# Side-chain preferences of a minibinder against a YhcH/YjgK/YiaL family protein

A glutamate on a loop of the target, a YhcH/YjgK/YiaL family protein, lay where two helices of a 75-residue minibinder converged, contacting an arginine, a leucine and a tyrosine at once. Nearby, a binder strand paired with a strand of the target.

Target sequence: MELLNINHIDELSYPVIQPIIKRIREKGLENLCQLNSDVFEDKKLNIVEFETVPATEKEWESHKKFIDVFIPIEGSEIVYHNFMSNLVEGEYDAEKDLIVSEGPHASKITIHPGDILILYPEDAHKPGIQVDVPQKMVKAVVKVPVDSEEI

Starting binder sequence: QYPDYSEEEKAAIRARIRERIERLAKRPPQKYIIRNANAKKKKGGGGGPVTVYLNYFDFYLFNFYFDDYLLRLLQ

A model of the two together, with the target as the first chain:
């Protein structure tokens, strides 16, 4: 897991997501909704707007094929984290690239606009948790193939 | 602080996970507004945000296979 910030990241260290970092620096976070597919030919990027919920409504998730990159645009969310080795994993759903797991969290990470959170296959997470009350959240979610061996 | 579960205990936990997945799939759908930045825009403003109502785990199918999932919905 890597927690980064747009004001402190060395984009040369992250060649796959470097075009996103450059776009944010040039045009601001809100401009991510105007990215074209030719910038991220092999990566899936979705802008997702939803309402945050209590932690009790979230399940542990992890992925085998893709690395998750969370980029908050508006609002803040809590992400629970643990390593997959500390949880009991359920069956892998290859169609969704999803493992659901059971166990306690080891950490709570609050992410804000300007942060970038990188979640590898070993990083089990419960995202979208409300800080205090249910609130609007807008984030970019980038899927980077594990097979690229870079981020 | 992390239990050393037997394989039998892990199997029981996996069964509980399956039951939770099935129960969550039956809950009322949640509202999402999703825009796929990889979708090509047509002249005149195609490819804008889409309001969808998804159950807990269909979000991952939709988010991962956006174009394919949308085709399935239209069939």
């Amino acid at each position: 897991m890597e927690l980064l910030n747009i004001n402190h990241i060395d984009e040369l260290s992250y060649p796959v997501i470097q075009p996103i970092i450059k776009r944010i620096r040039e045009k601001g976070l809100e401009n991510l909704c105007q990215l074209n597919s030719d910038v991220f030919e092999d990566k899936k990027l979705n802008i997702v707007e939803f309402e945050t919920v209590p932690a009790t409504e979230k399940e542990w998730e992890s992925h085998k094929k893709f690395i998750d990159v969370f980029i908050p645009i508006e609002g803040s969310e809590i992400v629970y984290h643990n390593f997959m080795s500390n949880l009991v994993e359920g069956e892998y759903d290859a169609e969704k690239d999803l493992i659901v797991s059971e166990g306690p969290h080891a950490s709570k990470i609050t992410i804000h606009p300007g942060d970038i959170l990188i979640l590898y296959p070993e990083d089990a997470h419960k995202p979208g948790i409300q800080v205090d009350v249910p609130q609007k959240m807008v984030k970019a979610v980038v899927k980077v193939p594990v097979d690229s061996e870079e981020i | 602080q992390y239990p050393d579960y037997s394989e039998e205990e892990k199997a029981a936990i996996r069964a509980r996970i399956r039951e939770r997945i099935e129960r969550l799939a039956k809950r009322p759908p949640q509202k999402y507004i999703i825009r796929n930045a990889n979708a090509k825009k047509k002249k005149g403003g195609g490819g804008g945000p889409v309001t969808v109502y998804l159950n807990y785990f269909d979000f991952y199918l939709f988010n991962f296979y956006f174009d394919d999932y949308l085709l399935r919905l239209l069939q």

All structures and binding effects described here came from computation rather than experiment. Each design introduced mutations into the best binder so far, termed the parent sequence. Mutated residues always belong to the binder, and their contact partners to the target.

## 1. Lys31Val

Lys31, on the binder's first strand, only grazed target Glu49. The predicted result of Lys31Val was that binding deteriorated, and the parent sequence was kept. Valine made no lasting contact, while binder Ile34 and Tyr56 lost their packing against target Asn46 and Lys58, respectively, suggesting an indirect effect.

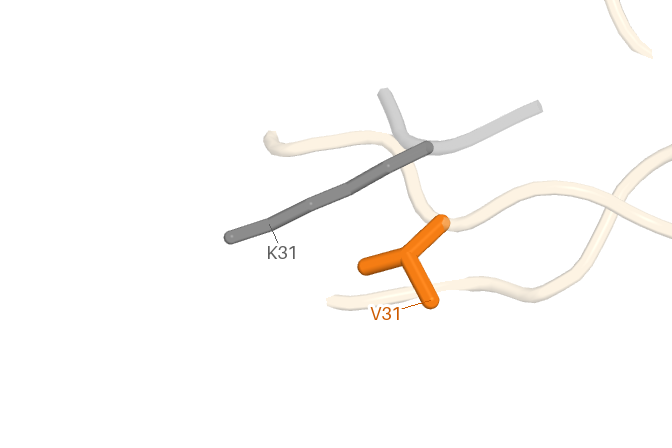
Lys31Val is shown with the old side chain gray and the new one orange; target residues, blue in the close-ups, are too distant to appear here. These views use one predicted model apiece and draw its polar contacts as dashes; the description keeps to bonds found in a majority of the models.

## 2. Ala37Pro/Tyr56Ser/Leu61Arg

Ala37 formed backbone hydrogen bonds with target Ser37 and Leu45. In the second helix, Tyr56 lay against target Lys58 and Glu59, hydrogen bonding to the latter's backbone, and Leu61 rested on Glu95 and Lys96. Compared with the parent sequence, this design showed a loss of predicted affinity and was discarded.

Proline, which has no amide hydrogen, still touched Leu45 but formed neither bond, and Ser56 and Arg61 made only glancing contacts. Any of these losses could have contributed.

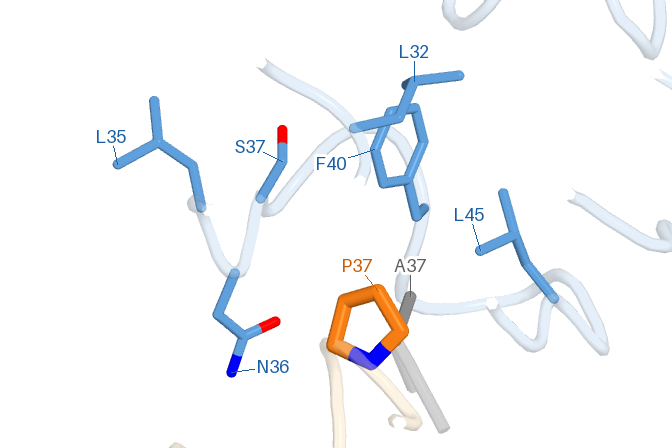
Ala37Pro is shown with target Leu35, Asn36, Ser37 and Leu45.

## 3. Arg20Val

Arg20, in the first helix, formed salt bridges with target Glu59 and Glu102. With Arg20Val in place, the modelled binder plausibly bound about as well, and the parent sequence stood. Valine still leaned on Glu59, and binder Arg27 gained a hydrogen bond to the target Glu57 backbone, so the salt bridges appeared replaceable.

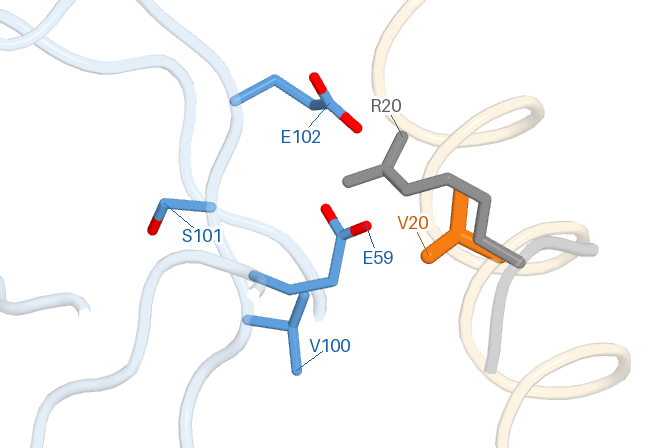
Arg20Val is shown with target Glu59, Val100, Ser101 and Glu102.

## 4. Asn63Gln

Asn63, in the second helix, lay against target Asn46 and hydrogen bonded to it through both backbone and side chain. If tested, Asn63Gln was expected to come out ahead, and it became the parent sequence.

The longer glutamine only brushed target Lys44, Asn46 and Lys143, but binder Tyr32 gained packing against Val48, and binder Asn36 against Asn46. The neighbouring strand may have settled better, since glutamine's own contacts did not explain the gain.

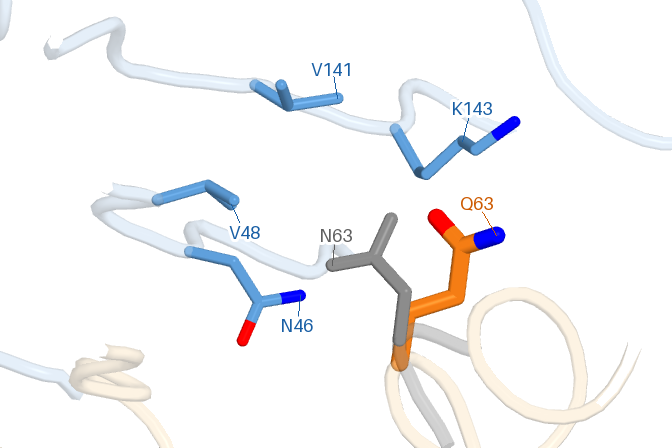
Asn63Gln is shown with target Asn46, Val48, Val141 and Lys143.

## 5. Ala37Pro

In the new parent sequence, Ala37 touched target Leu45 and shared a backbone hydrogen bond with it. Ala37Pro against this parent was a predicted tie and was not adopted. Proline gave up the bond but nestled against target Leu35 and Leu45, perhaps compensating through nonpolar contact.

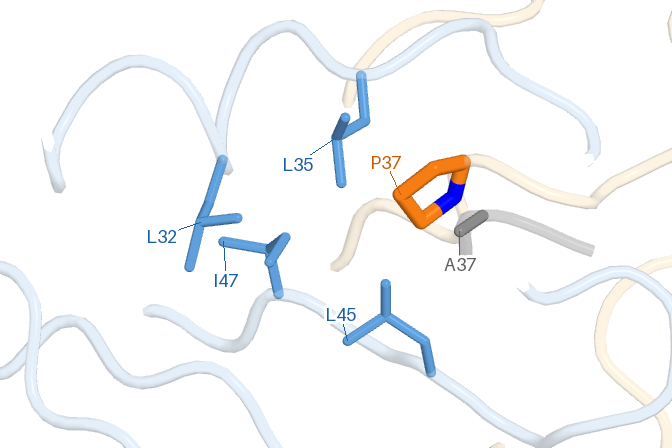
Ala37Pro is shown with target Leu32, Leu35, Leu45 and Ile47.

## 6. Ile33Thr/Tyr56Phe/Asp67Pro

Ile33 paired backbones with target Glu49, Tyr56 engaged Lys58 and Glu59, and Asp67 had no stable partner. The variant showed far poorer predicted binding and was dropped.

Threonine preserved the pairing, whereas phenylalanine, lacking a hydroxyl, lost the bond to Glu59 and merely skimmed target Glu61 and Leu98. Proline may also have disturbed the binder's third helix, but these effects could not be separated.

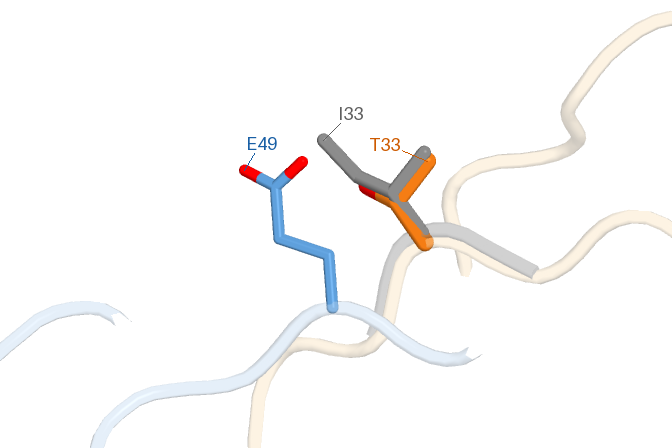
Ile33Thr is shown with target Glu49.

## 7. Arg14Phe/Arg35Lys/Tyr60Phe

Arg14 grazed target Glu89 and Gly90, Arg35 hydrogen bonded to the backbones of Cys33 and Ile47, and Tyr60 bonded to Glu61 amid His63, Lys96 and Leu98. The computed outcome was that binding deteriorated, leaving the parent sequence in place.

Phe14 settled on target Gly90 and Glu91, and Lys35 kept both bonds. Phe60 retained its packing without the Glu61 bond, making the missing hydroxyl a plausible but unproven cause.

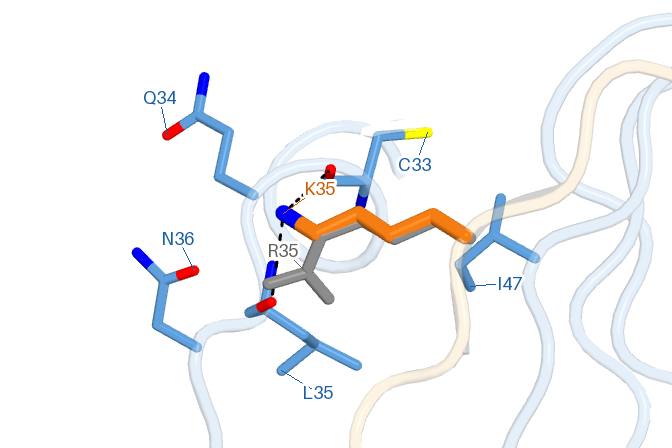
Arg35Lys is shown with target Cys33, Leu35 and Ile47.

## 8. Asn36Trp/Ala37Ser/Phe64Tyr

Binder Asn36 and Ala37 hydrogen bonded to target Asn46 and Leu45, respectively, while Phe64 sat among Lys44, Phe66, Asp97 and Lys143. Relative to the parent sequence, predicted affinity was essentially unchanged, and the mutations were not retained.

Trp36 lay against target Leu45 and Ile47, Ser37 took over bonding to Asn46, and Tyr64 bonded to Asp97. Other contacts along the strand disappeared, suggesting an exchange of comparable interactions.

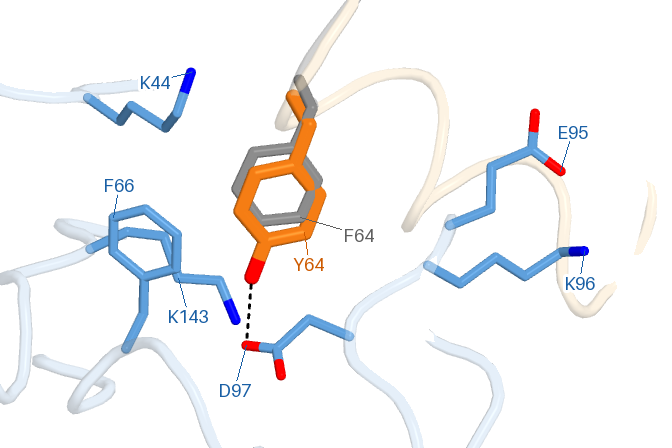
Phe64Tyr is shown with target Lys44, Phe66, Lys96, Asp97 and Lys143.

## 9. Ile33Thr/Arg35Tyr/Ala37Pro

Ile33, Arg35 and Ala37 paired backbones with target Glu49, Ile47 and Leu45, respectively. With all three replaced, the modelled binder plausibly bound much as before, and the parent sequence remained.

Thr33 and Tyr35 kept their pairing, and the tyrosine added a hydrogen bond to Glu49. However, Pro37 left Leu45, and binder Ile34 and Asn36 lost contacts with target Asn46, possibly cancelling any benefit.

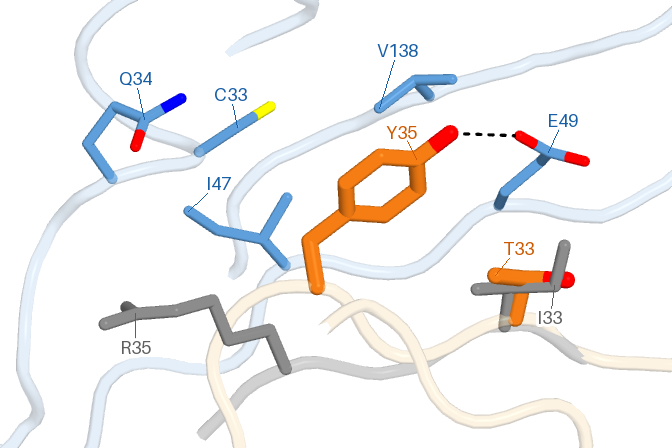
Arg35Tyr and Ile33Thr are shown with target Cys33, Ile47 and Glu49.

## 10. Ile13Leu

Ile13, in the first helix, rested against target Val88 and Glu102. In a test, Ile13Leu was expected to fall behind the parent sequence, and it was set aside. Leucine reached only Val88, and binder Arg16 lost its salt bridge to Glu102. Because the two side chains are isomers, the position of the branch probably mattered to the fit.

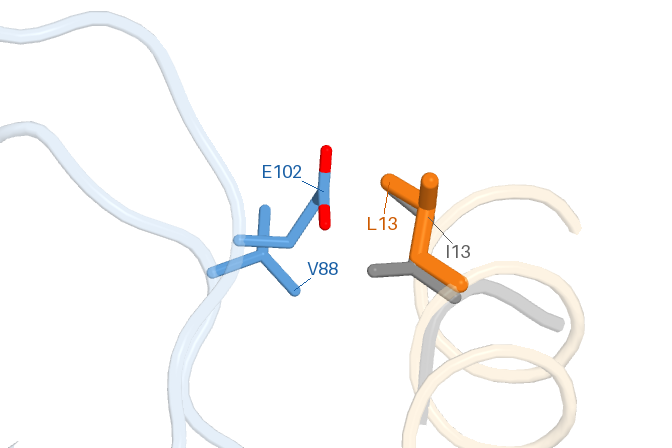
Ile13Leu is shown with target Val88 and Glu102.

## 11. Gln1Met/Tyr60Trp/Gln63Trp

Gln1 had no lasting contact, Tyr60 hydrogen bonded to target Glu61, and Gln63 lightly touched Lys44, Asn46 and Lys143. The predicted advantage went to the parent sequence, which was kept.

Met1 remained free, Trp60 extended its packing to Lys143, and Trp63 covered target Asn46, Val141 and Lys143. The Glu61 bond was again absent, and added aromatic surface apparently did not make up for that loss or some other cost.

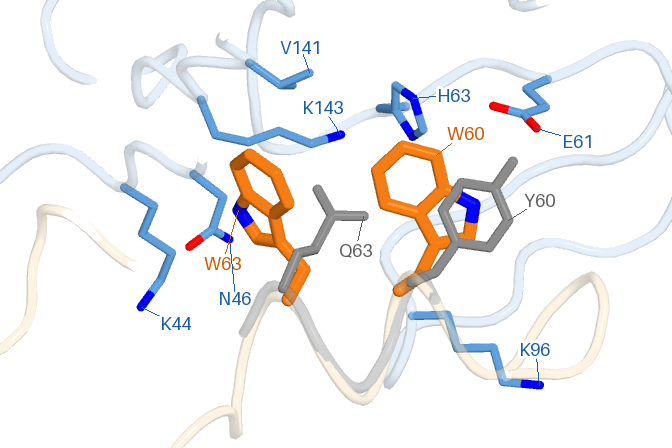
Tyr60Trp and Gln63Trp are shown with target Asn46, Glu61, His63, Val141 and Lys143.

## 12. Arg16Lys/Tyr56Trp/Leu61Ala

Arg16 formed a salt bridge with target Glu102, Tyr56 held Lys58 and Glu59, and Leu61 lay on Glu95 and Lys96. This variant showed much poorer computed binding and was discarded.

Lys16 lost the bridge, Trp56 shifted to target Leu98 and Val100, and the small Ala61 scarcely reached Lys96. Loosening both helices at once may have accounted for the size of the loss.

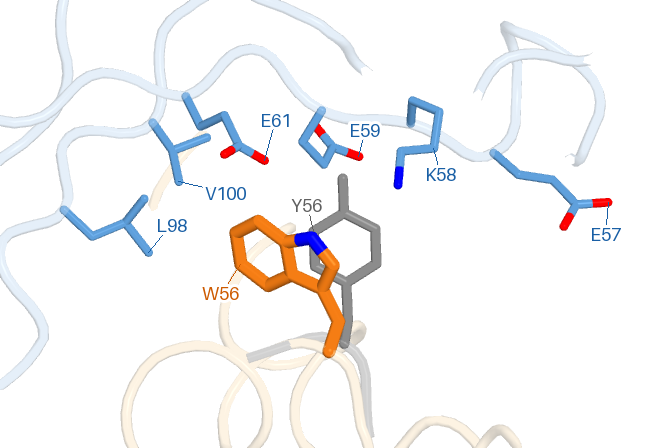
Tyr56Trp is shown with target Lys58, Glu59, Leu98 and Val100.

## 13. Arg35Tyr/Tyr60Arg/Leu61Tyr

Arg35 contacted target Cys33 and Ile47, Tyr60 bonded to Glu61, and Leu61 met Glu95 and Lys96. The prediction was that binding held steady, so the parent sequence was unchanged.

Tyr35 again bonded to target Glu49, and Tyr61 kept leucine's partners. Arg60 packed less widely but formed a salt bridge with Glu61, which may have substituted for tyrosine's hydrogen bond.

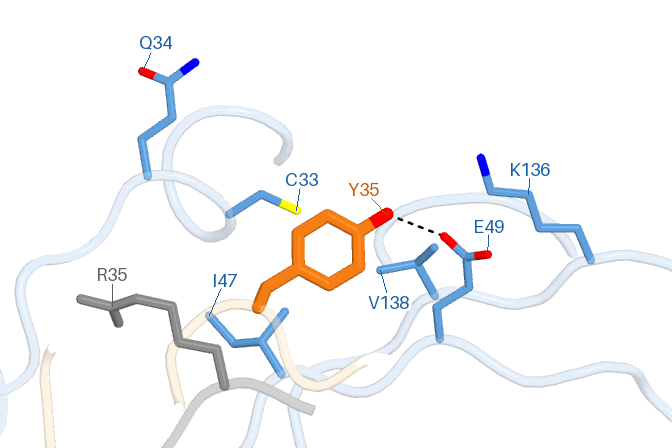
Arg35Tyr is shown with target Cys33, Ile47 and Glu49.

## 14. Phe57Ser/Leu61Glu/Phe64Leu

Phe57 covered target Lys96, Leu98 and Val100, Leu61 touched Glu95 and Lys96, and Phe64's partners included Phe66 and Asp97. Compared with the parent sequence, the design lost predicted affinity and was not carried forward.

Leu64 preserved most of its contacts, but Ser57 only brushed Lys96, and Glu61 of the binder placed a negative charge beside target Glu95. Lost nonpolar packing and charge repulsion were both likely contributors.

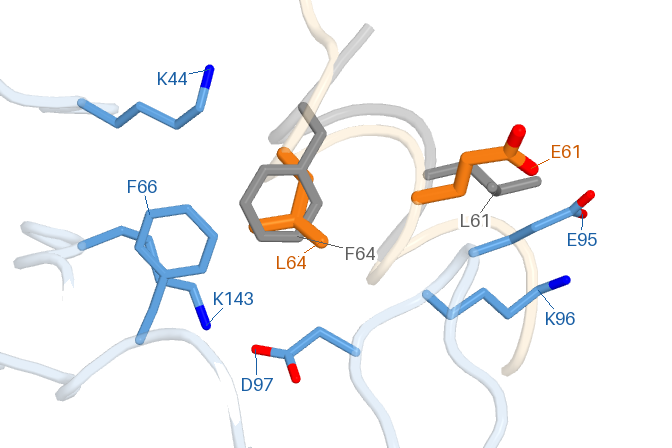
Phe64Leu and Leu61Glu are shown with target Phe66, Glu95, Lys96 and Asp97.

## 15. Arg16Leu

Arg16 was paired with the carboxylate of target Glu102. With Arg16Leu in place, the modelled binder plausibly bound equally well, and the mutation was not kept. Leucine found no stable partner, so this salt bridge seemed dispensable, and its loss alone was unlikely to explain the Ile13Leu result.

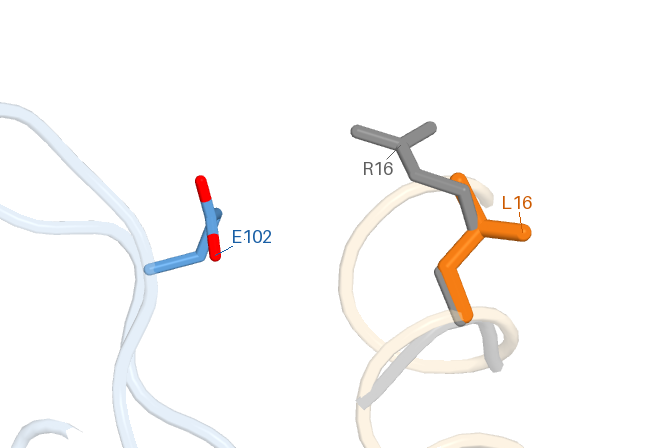
Arg16Leu is shown with target Glu102.

## 16. Arg35Tyr/Phe57Leu/Phe59Tyr

Arg35 bonded to the backbones of target Cys33 and Ile47, Phe57 covered Lys96, Leu98 and Val100, and Phe59 rested on Val48. If tested, this design was expected to outperform the parent sequence, and all three mutations were carried forward.

Tyr35 lay across Cys33, Ile47 and Glu49, hydrogen bonding to the last, while binder Asn36 gained bonds to the target Leu45 and Ile47 backbones. Leu57 touched only Lys96, and Tyr59 grazed Val48 and Val141. Better strand contacts may have helped, but Arg35Tyr had also appeared in two neutral designs and could not take sole credit.

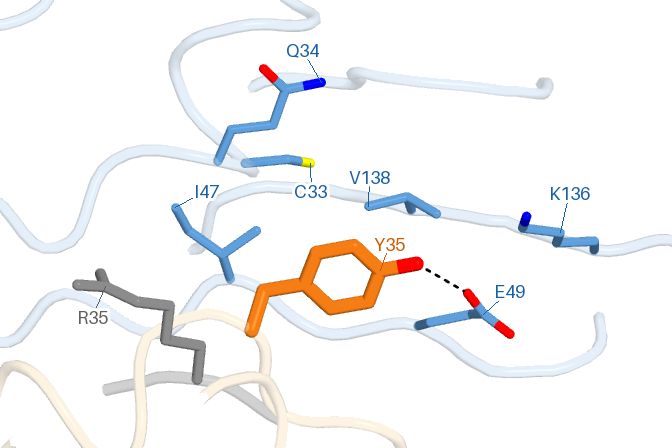
Arg35Tyr is shown with target Cys33, Ile47, Glu49, Lys136 and Val138.

## 17. Tyr56Phe/Tyr65Asn/Leu70Trp

Tyr56 still engaged target Lys58 and Glu59, whereas Tyr65 and Leu70 had no persistent partners. The predicted advantage lay with the parent sequence, which was retained.

Phe56 met Glu59 and Val100 without the backbone hydrogen bond, Asn65 skimmed target Glu95, and Trp70 made no stable contact. The missing hydroxyl was again a likely cause, although the other mutations might have affected the binder's fold.

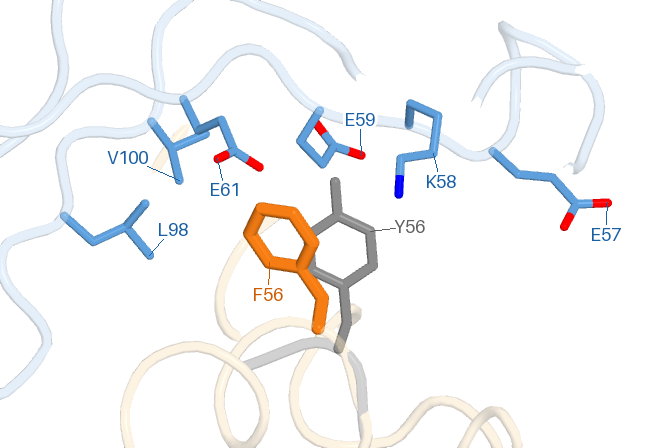
Tyr56Phe is shown with target Lys58, Glu59 and Val100.

## 18. Ala37Pro

In this parent sequence, Ala37 no longer contacted the target consistently. The Ala37Pro variant showed unchanged predicted binding and was not adopted. Proline was equally detached. Binder Lys42 gained a salt bridge to target Asp38 while binder Lys40 lost its bond to Leu45, suggesting a loop that could rearrange at little cost.

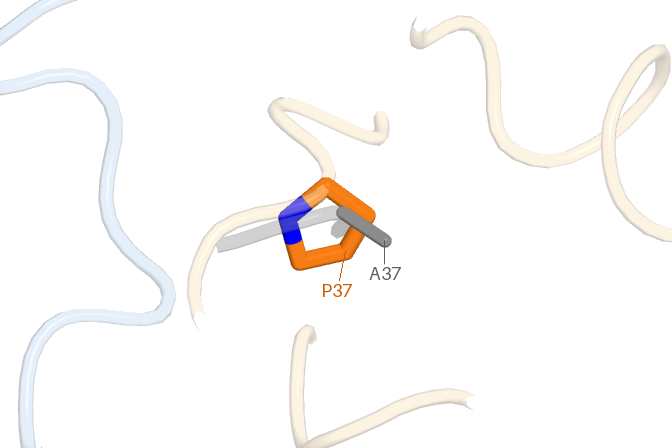
Ala37Pro is shown with no target residue near enough to be drawn.

## 19. Leu57Glu

Leu57 rested against target Lys96. The predicted consequence of Leu57Glu was that binding deteriorated, and the parent sequence was kept.

Glutamate maintained that contact and added a salt bridge, but binder Tyr56 left target Lys58 and Glu59 for Leu98, losing its hydrogen bond. The new ion pair probably did not repay this displacement or the cost of partly removing a carboxylate from water.

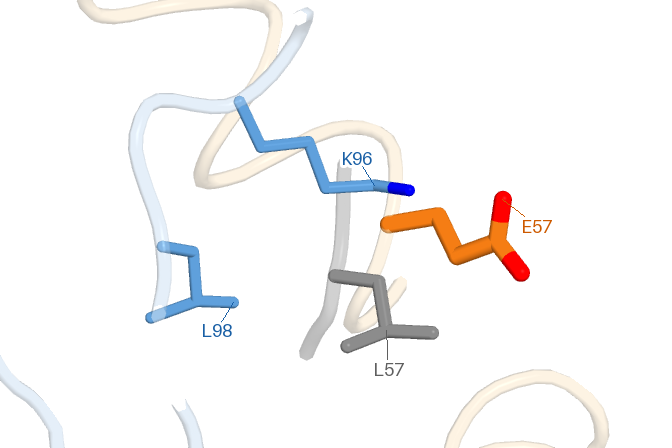
Leu57Glu is shown with target Lys96 and Leu98.

## The resulting binder and the target's preferences

The best binder was design 16, which carried Arg35Tyr/Phe57Leu/Phe59Tyr/Asn63Gln relative to the start. It was predicted to bind far better than the starting sequence, through a confidently modelled interface.

Final binder sequence: QYPDYSEEEKAAIRARIRERIERLAKRPPQKYIIYNANAKKKKGGGGGPVTVYLNYLDYYLFQFYFDDYLLRLLQ

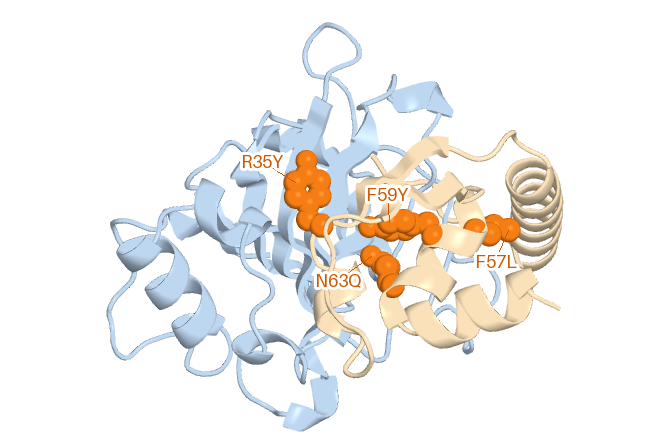
The final complex is shown with the target pale blue, the binder pale orange and the side chains that differ from the start as orange spheres.

In the binder's second helix, the predictions favored Tyr56, whose ring and hydroxyl suited target Lys58 and Glu59. Every design replacing it fared worse, although each carried other mutations. Position 60 appeared to need a polar partner for target Glu61, with tyrosine retained and arginine tolerated in combination. Positions 57, 61 and 64 suited substantial nonpolar or aromatic side chains against the target loop around Lys96, and glutamine was preferred to asparagine at 63.

Along the strand, the favored binder paired the backbones of positions 33 and 35 with target Glu49 and Ile47, with Tyr35 adding a side-chain bond. Lysine was preferred to valine at 31, while position 37 tolerated proline. In the first helix, isoleucine fitted better than leucine at 13, and the unvaried Ile17 and Ile21 packed against target Val100. The salt bridges of either Arg16 or Arg20 could be spared.

The predictions disfavored glutamate at binder position 57 and, less certainly because the mutations came in groups, serine at 57, small or charged residues at 61, and phenylalanine or tryptophan at 56 and 60. Overall, they favored close packing combined with well-placed hydrogen bonds over added bulk or charge.